# Fitting a minibinder to a *Streptomyces* carrier domain

How does a small helical protein hold a surface where greasy and charged groups sit side by side? Hydrophobic side chains are favorable to bury, but covering them can also strip water from nearby acids and hydroxyls, which then need new partners. That was the problem posed by this site on a carrier domain-containing protein from *Streptomyces*.

The target sequence: MSTRHLAGDGSSNLEEIVLGVVAEVVRTDSVTPGDSFYDLGGTSLQAVRICTRLGPRLGTDISPDTLFESGDLAEFIQAIAAAWA

The starting binder, 93 residues long: SEAFLRYAARNGSDVFLALVGLKAALGREERQKVYRRVAEAEDDEEAFEILERALKKAASPETIRRMRRAAAGLPPKQRRKAEKLIRKIERSL

Predicted structure:
Amino acid sequence: MSTRHLAGDGSSNLEEIVLGVVAEVVRTDSVTPGDSFYDLGGTSLQAVRICTRLGPRLGTDISPDTLFESGDLAEFIQAIAAAWA
Amino acid sequence: SEAFLRYAARNGSDVFLALVGLKAALGREERQKVYRRVAEAEDDEEAFEILERALKKAASPETIRRMRRAAAGLPPKQRRKAEKLIRKIERSL
């Protein structure tokens, strides 16, 4: 991993950021990587809100399609990470 | 894909179809500008009005065809909502 100057390791920091934003938007106490956005009751507008909040924090645009296509939040996080590798 | 149909069948099928339409009508950069405005909206009604206005401005006959193709997979109730949006955008062409 060539970017170890970031606060915390990249996967831990990315996961924490993504799960936090999802929890905020869907208004739940906490989410885990194994949770499904669909099973949490996620809506198309919430997906837009999540991705729009994440983009500036992560320095890249994230399409709502990435969230729709992910079977759970671990897959979503992995898809985001792979776009940067 | 089937993932998109699950969300469209949930309440908000017109919103999902609007997102399909925007993907067909706008390039990535312009679409992201619309998404930022949607995310800043105070409520879902304002968010949808922003989507609808962006679609009316950018849509083409191809946009309508893609929205109808996506809507064809919806259950009857959700399809009727989707058709209302599609016809409104089509009238603006």

Every structure and every effect on binding described here was predicted by computation, not measured. Each variant was built from, and compared with, the parent sequence, meaning the best design up to that point.

## The hydrophobic patches

L19→F, in the binder's second helix, was predicted to diminish binding. The leucine had rested against target V48 and F68, whereas the phenylalanine variant gave no reliable model of the complex. A rigid ring may have been too bulky here, though there were no trustworthy contacts to confirm it.

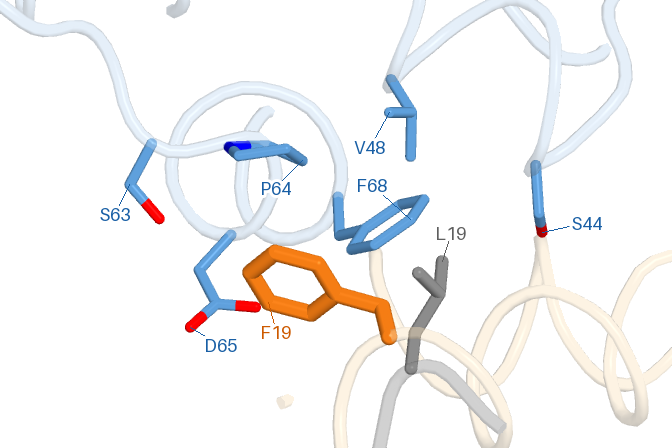
L19→F near target V48, P64 and F68, with the old side chain gray, the new one orange and target residues blue. Only one of the repeated predictions is pictured each time, with dashes for its possible hydrogen bonds; a bond that most other predictions lack is treated as absent in the text.

A47→M, in the fourth helix, was predicted to boost binding and became the parent sequence. Alanine had touched target L45, and the longer, flexible methionine reached S44 as well. The whole binder also shifted: its Y7 traded a hydrogen bond to the target's Y38 backbone for one to S44, and the backbones of binder A39 and A41 bonded to target R49. The benefit may have come from this reseating as much as from methionine itself.

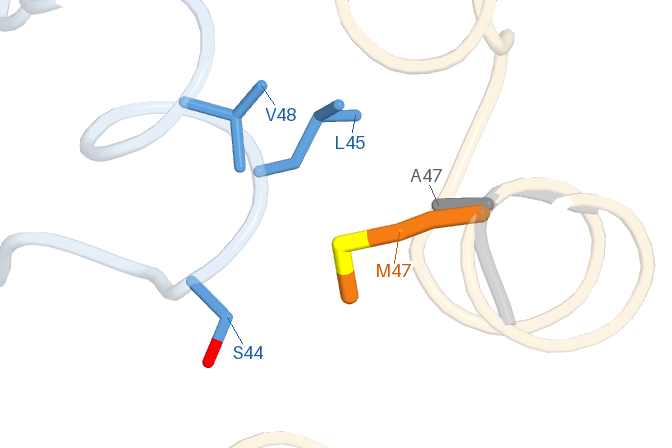
A47→M beside target S44, L45 and V48, with the old binder laid onto the new pose.

For R10→H + A41→L, in the first helix and a loop, the predicted effect was strongly negative. Arginine had lain against target Y38 and hydrogen-bonded to its backbone, while the shorter histidine only grazed it. Leucine kept the backbone bond to target R49. Lost reach at position 10 was a plausible cause, but the mutations were not separated.

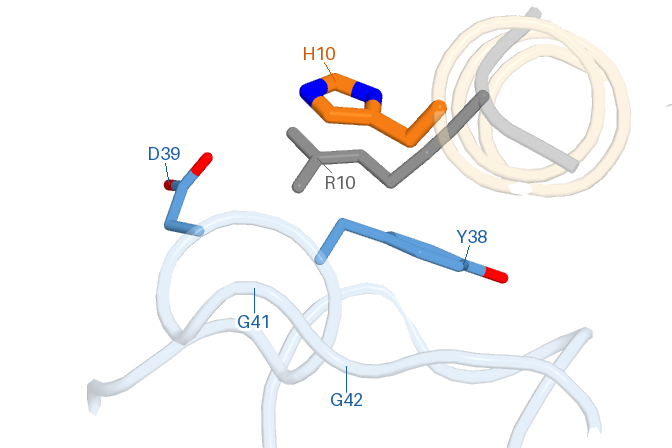
R10→H near target Y38, D39, G41 and G42.

## The target's D61–S63 loop

Q32→N, in the binder's third helix, was predicted to diminish binding. Glutamine had leaned on target D61, and the shorter asparagine formed a hydrogen bond to it instead. An exposed hydrogen bond competes with water, so it may not have repaid the lost packing.

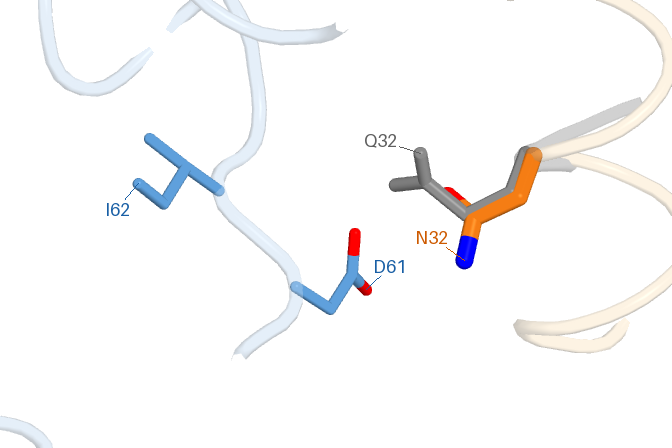
Q32→N beside target D61 and I62.

With Q32→F, the predicted effect was positive. The ring extended the contact from target D61 to I62 and S63, although binder R10 lost its bond to the target's Y38 backbone. A flat, nonpolar side chain apparently covered this loop better than an amide did. F32 joined M47 in the parent sequence.

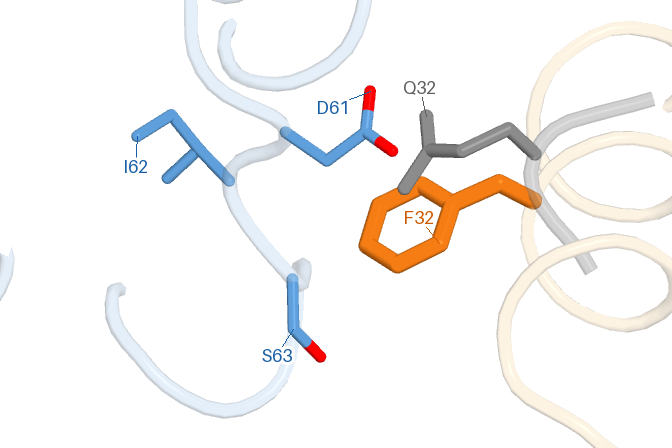
Q32→F along target D61, I62 and S63.

The pair L19→I + F32→W was predicted to diminish binding. Isoleucine kept target F68 and added D65, while tryptophan left S63 and spread toward C51 and T52. Either the branched side chain or the larger ring could have fitted less well, despite the added contacts.

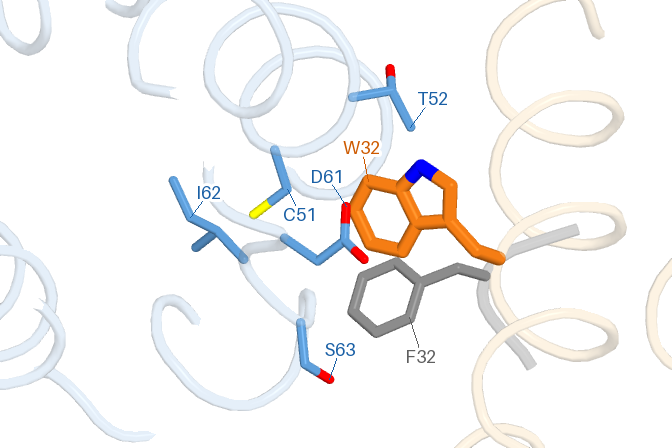
F32→W among target C51, T52, D61, I62 and S63.

F32→Y + E42→Q also had a negative predicted effect. Tyrosine retained the loop contacts and added a hydrogen bond to the target's S63 backbone. Binder loop residue 42 only brushed target L45 and R49 in either form. Burying a hydroxyl or removing a negative charge near R49 might have been costly, but the contacts did not settle it.

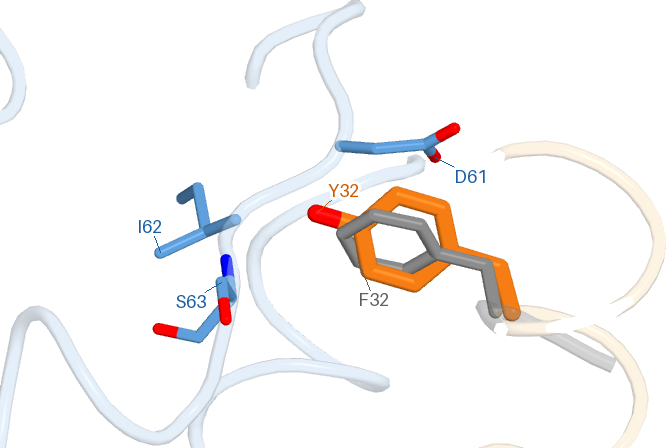
F32→Y against target D61, I62 and S63.

## The first helix and the loop after it

A9→P + I89→L, in the first and sixth helices, left predicted binding about the same. Proline met target F68, where alanine had made no lasting contact, and position 89 stayed off the interface. Meanwhile binder Y7 moved from target F68 to S70 and G71, and binder R10 left target Y38. The gains and losses may have cancelled.

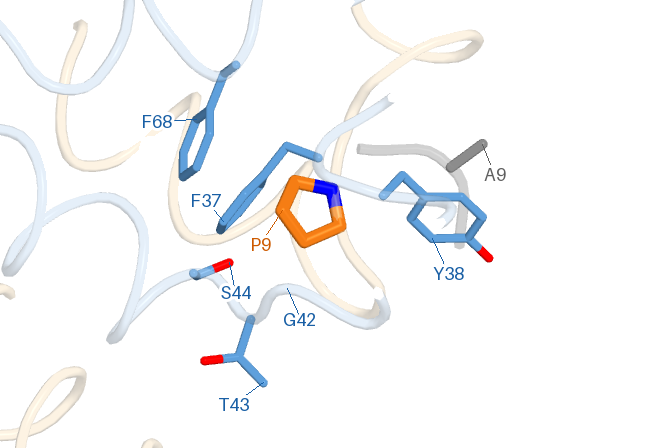
A9→P near target F37, Y38 and F68, with the old binder laid onto the new pose.

The predicted effect of N11→I was neutral. This loop asparagine had skimmed target Y38, and isoleucine settled against F68 instead. The pairing was chemically reasonable, and the contacts did not explain why it brought no gain.

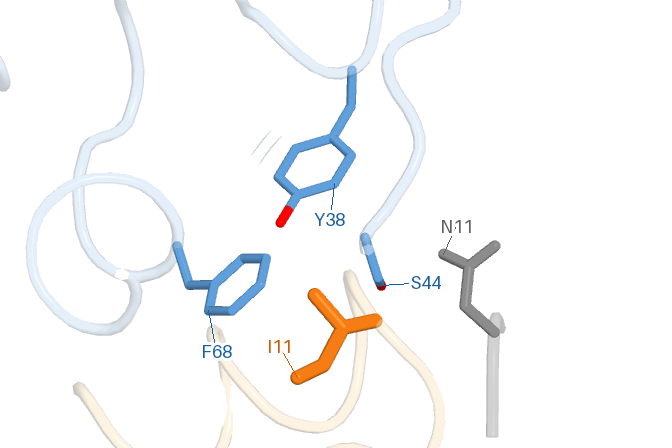
N11→I near target Y38, S44 and F68, with the old binder laid onto the new pose.

Y7→Q + N11→H likewise made little difference to predicted binding. Tyrosine had touched target Y38, S44 and F68, with hydrogen bonds to S44, and glutamine kept only Y38. Histidine made fuller contact with target Y38 as binder R10 withdrew from it. This end of the binder seemed to tolerate several arrangements, and the parent sequence stayed as it was.

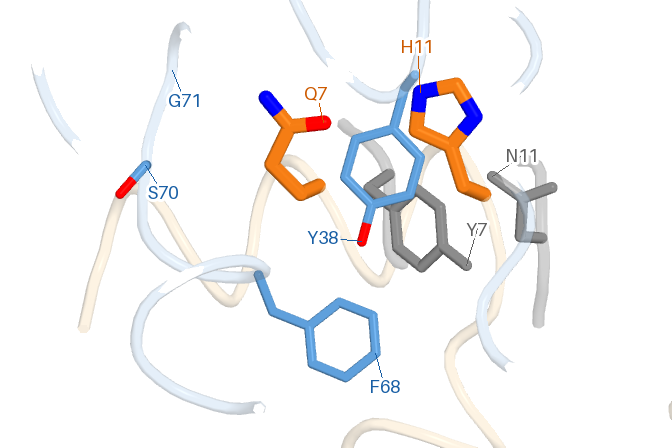
Y7→Q + N11→H near target Y38, F68, S70 and G71, with the old binder laid onto the new pose.

## The central helices

L19→R + A39→W was predicted to diminish binding sharply. In the parent sequence, L19 lay against target F68, and A39, in the third helix, sat close to target R49 and T52. No dependable pose emerged for the variant. A charge on a hydrophobic patch or a large ring in a methyl group's space could each have disrupted the fit.

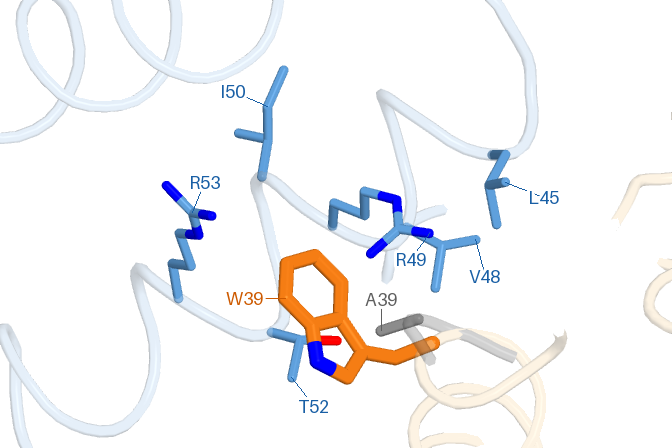
A39→W near target L45, V48, R49 and T52.

The predicted effect of F32→W + Y35→D, both in the third helix, was strongly negative. Tryptophan kept target D61 but exchanged I62 and S63 for T52 and P56. Aspartate still touched target P64, as tyrosine had, but replaced a broad ring with a negative charge close to an acidic stretch. That mismatch may have contributed, though neither mutation was tested alone.

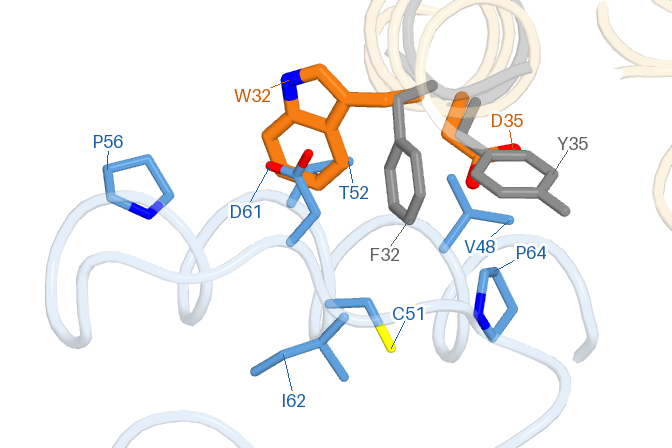
F32→W + Y35→D near target T52, P56, D61, I62 and P64.

D14→M + M47→A was predicted to boost binding. Position 14, in the second helix, had no persistent target contact before or after, and the restored alanine kept target L45 while giving up S44. Binder R10 now touched target G41 and bonded to the backbones of Y38 and G42. The gain may therefore have been indirect, and methionine at 47 was evidently not essential. The new parent sequence carried M14 and F32.

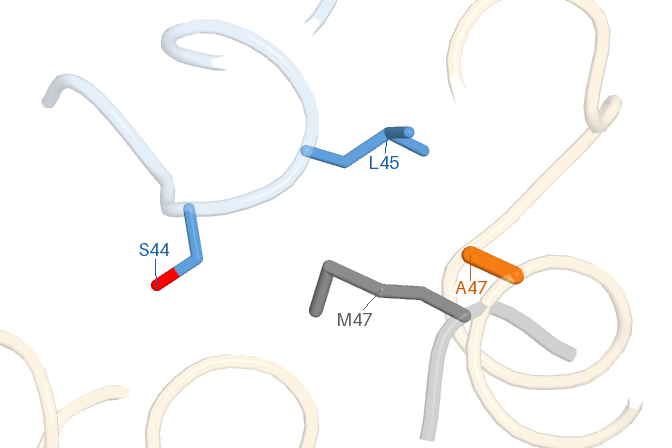
M47→A beside target S44 and L45.

For L19→I + Y35→H, the predicted effect was negative. Isoleucine kept target V48 and F68 and added P64, which histidine also touched. Elsewhere, binder R10 lost its bond to target G42, and binder A47 parted from target L45. Isoleucine suits helices less well than leucine, and histidine offers less nonpolar surface than tyrosine, so either could have been responsible.

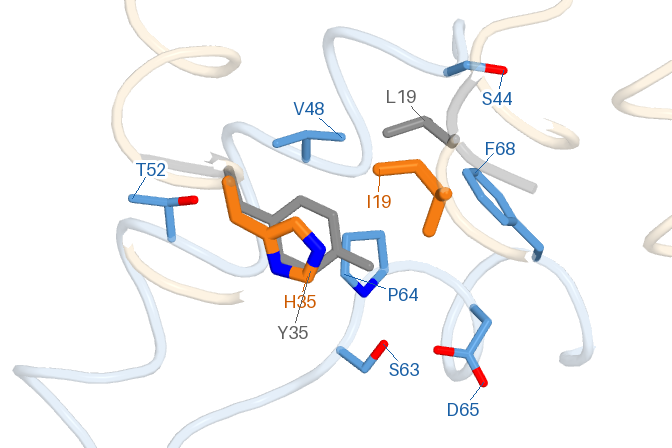
L19→I + Y35→H around target V48, P64, D65 and F68.

## The polar rim

K23→E + L85→I, in the second and sixth helices, was predicted to diminish binding greatly. Lysine had formed a salt bridge with target D65, and glutamate put a negative charge beside that same acid. Binder L19 also lost target V48, and binder F32 lost target S63. Position 85 stayed away from the target, making repulsion the likelier cause, though the pairing left this unproven.

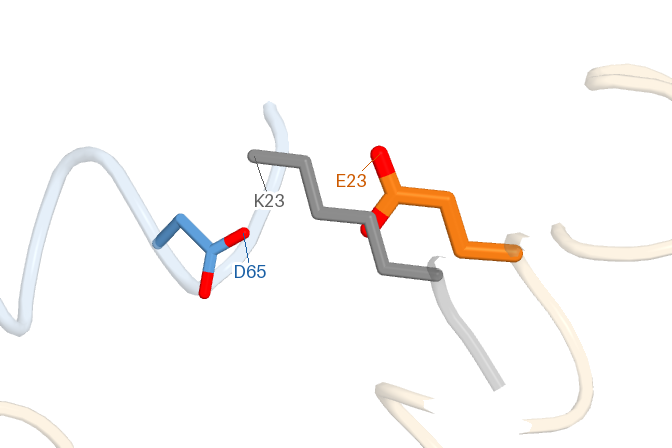
K23→E next to target D65.

F32→Y, this time alone, had a negative predicted effect. The ring kept target D61 but lost I62 and S63, and the tyrosine hydrogen-bonded to the target's C51 backbone. As with asparagine and the earlier tyrosine, a new hydrogen bond came without a predicted gain. The hydroxyl's need for a partner may have outweighed anything it added.

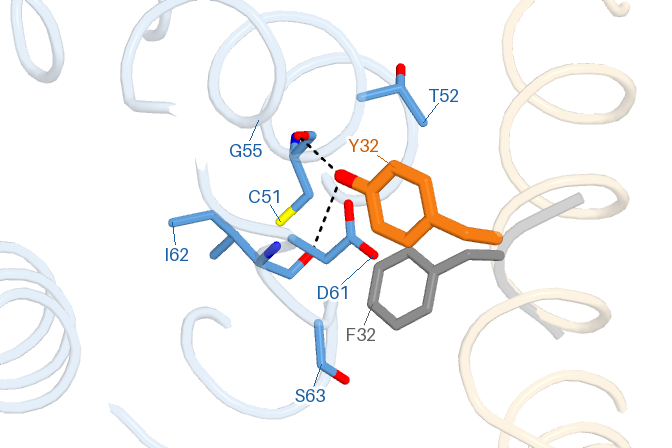
F32→Y near target C51, D61, I62 and S63.

R28→N, in the third helix, left predicted binding essentially unchanged. Arginine had hydrogen-bonded to the target's D61 backbone, and asparagine made no regular contact. That bond apparently contributed little, perhaps because water could replace it.

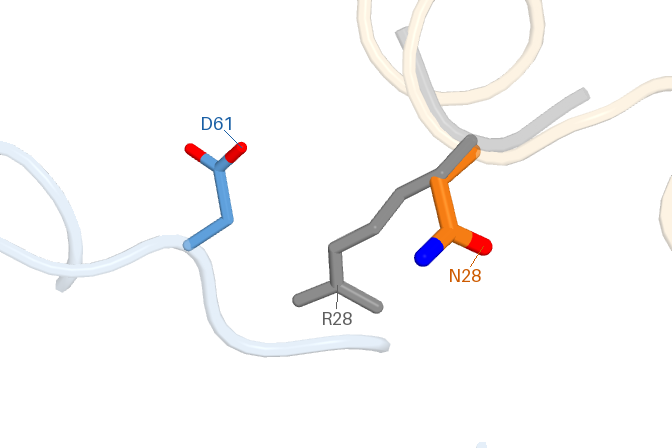
R28→N near target D61.

S13→D + G21→L was predicted to boost binding and became the parent sequence. Loop residue 13 had made no stable contact, but as aspartate it hydrogen-bonded to target S44. Position 21 remained off the interface, where leucine may have steadied the second helix better than glycine. Binder A3 and F4 gained contact with target E69, while binder R10 lost its bond to the target's Y38 backbone. Neither mutation could be credited alone.

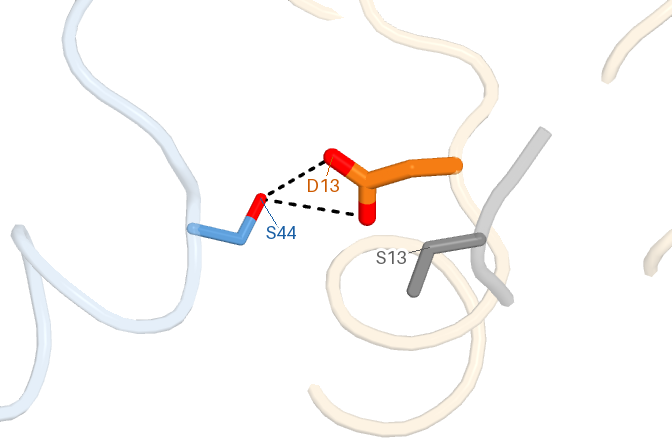
S13→D beside target S44.

## The interface as a whole

That last variant was the best overall, with a confidently modelled interface and much stronger predicted binding than the start. It carried S13→D + D14→M + G21→L + Q32→F.

The final sequence: SEAFLRYAARNGDMVFLALVLLKAALGREERFKVYRRVAEAEDDEEAFEILERALKKAASPETIRRMRRAAAGLPPKQRRKAEKLIRKIERSL

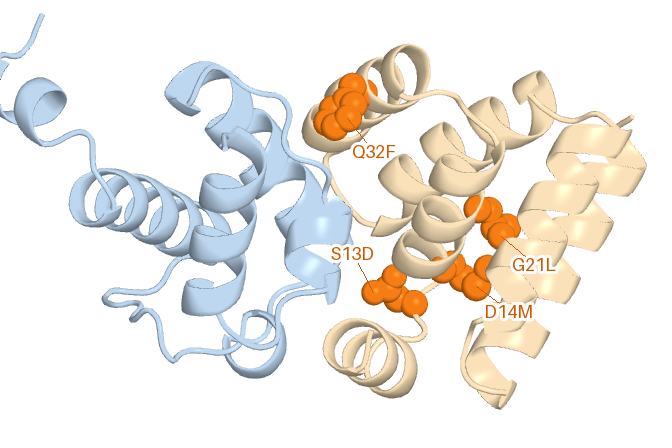
The final complex, with the target pale blue, the binder pale orange and the side chains that differ from the start as orange spheres.

The predictions favored a close-fitting nonpolar center. Binder L19 covered target V48 and F68, supported by binder V38 and F16, while binder Y35 rested on target P64 and a small alanine at binder 39 fitted against target R49 and T52. The clearest single preference was for phenylalanine at binder 32, along the target's D61–S63 loop.

Around that center, they favored complementary polar groups: lysine at binder 23 facing target D65, a long arginine at 10 beside target Y38 and D39, and possibly aspartate at 13 bonding to target S44. Binder positions 7, 11 and 28 appeared more forgiving.

They disfavored phenylalanine at binder 19 and asparagine or tyrosine at 32. On the weaker evidence of paired mutations, they also argued against acids at 23 or 35, isoleucine or arginine at 19, and tryptophan at 32 or 39. On this target, an added hydrogen bond or contact was not by itself enough to boost predicted binding.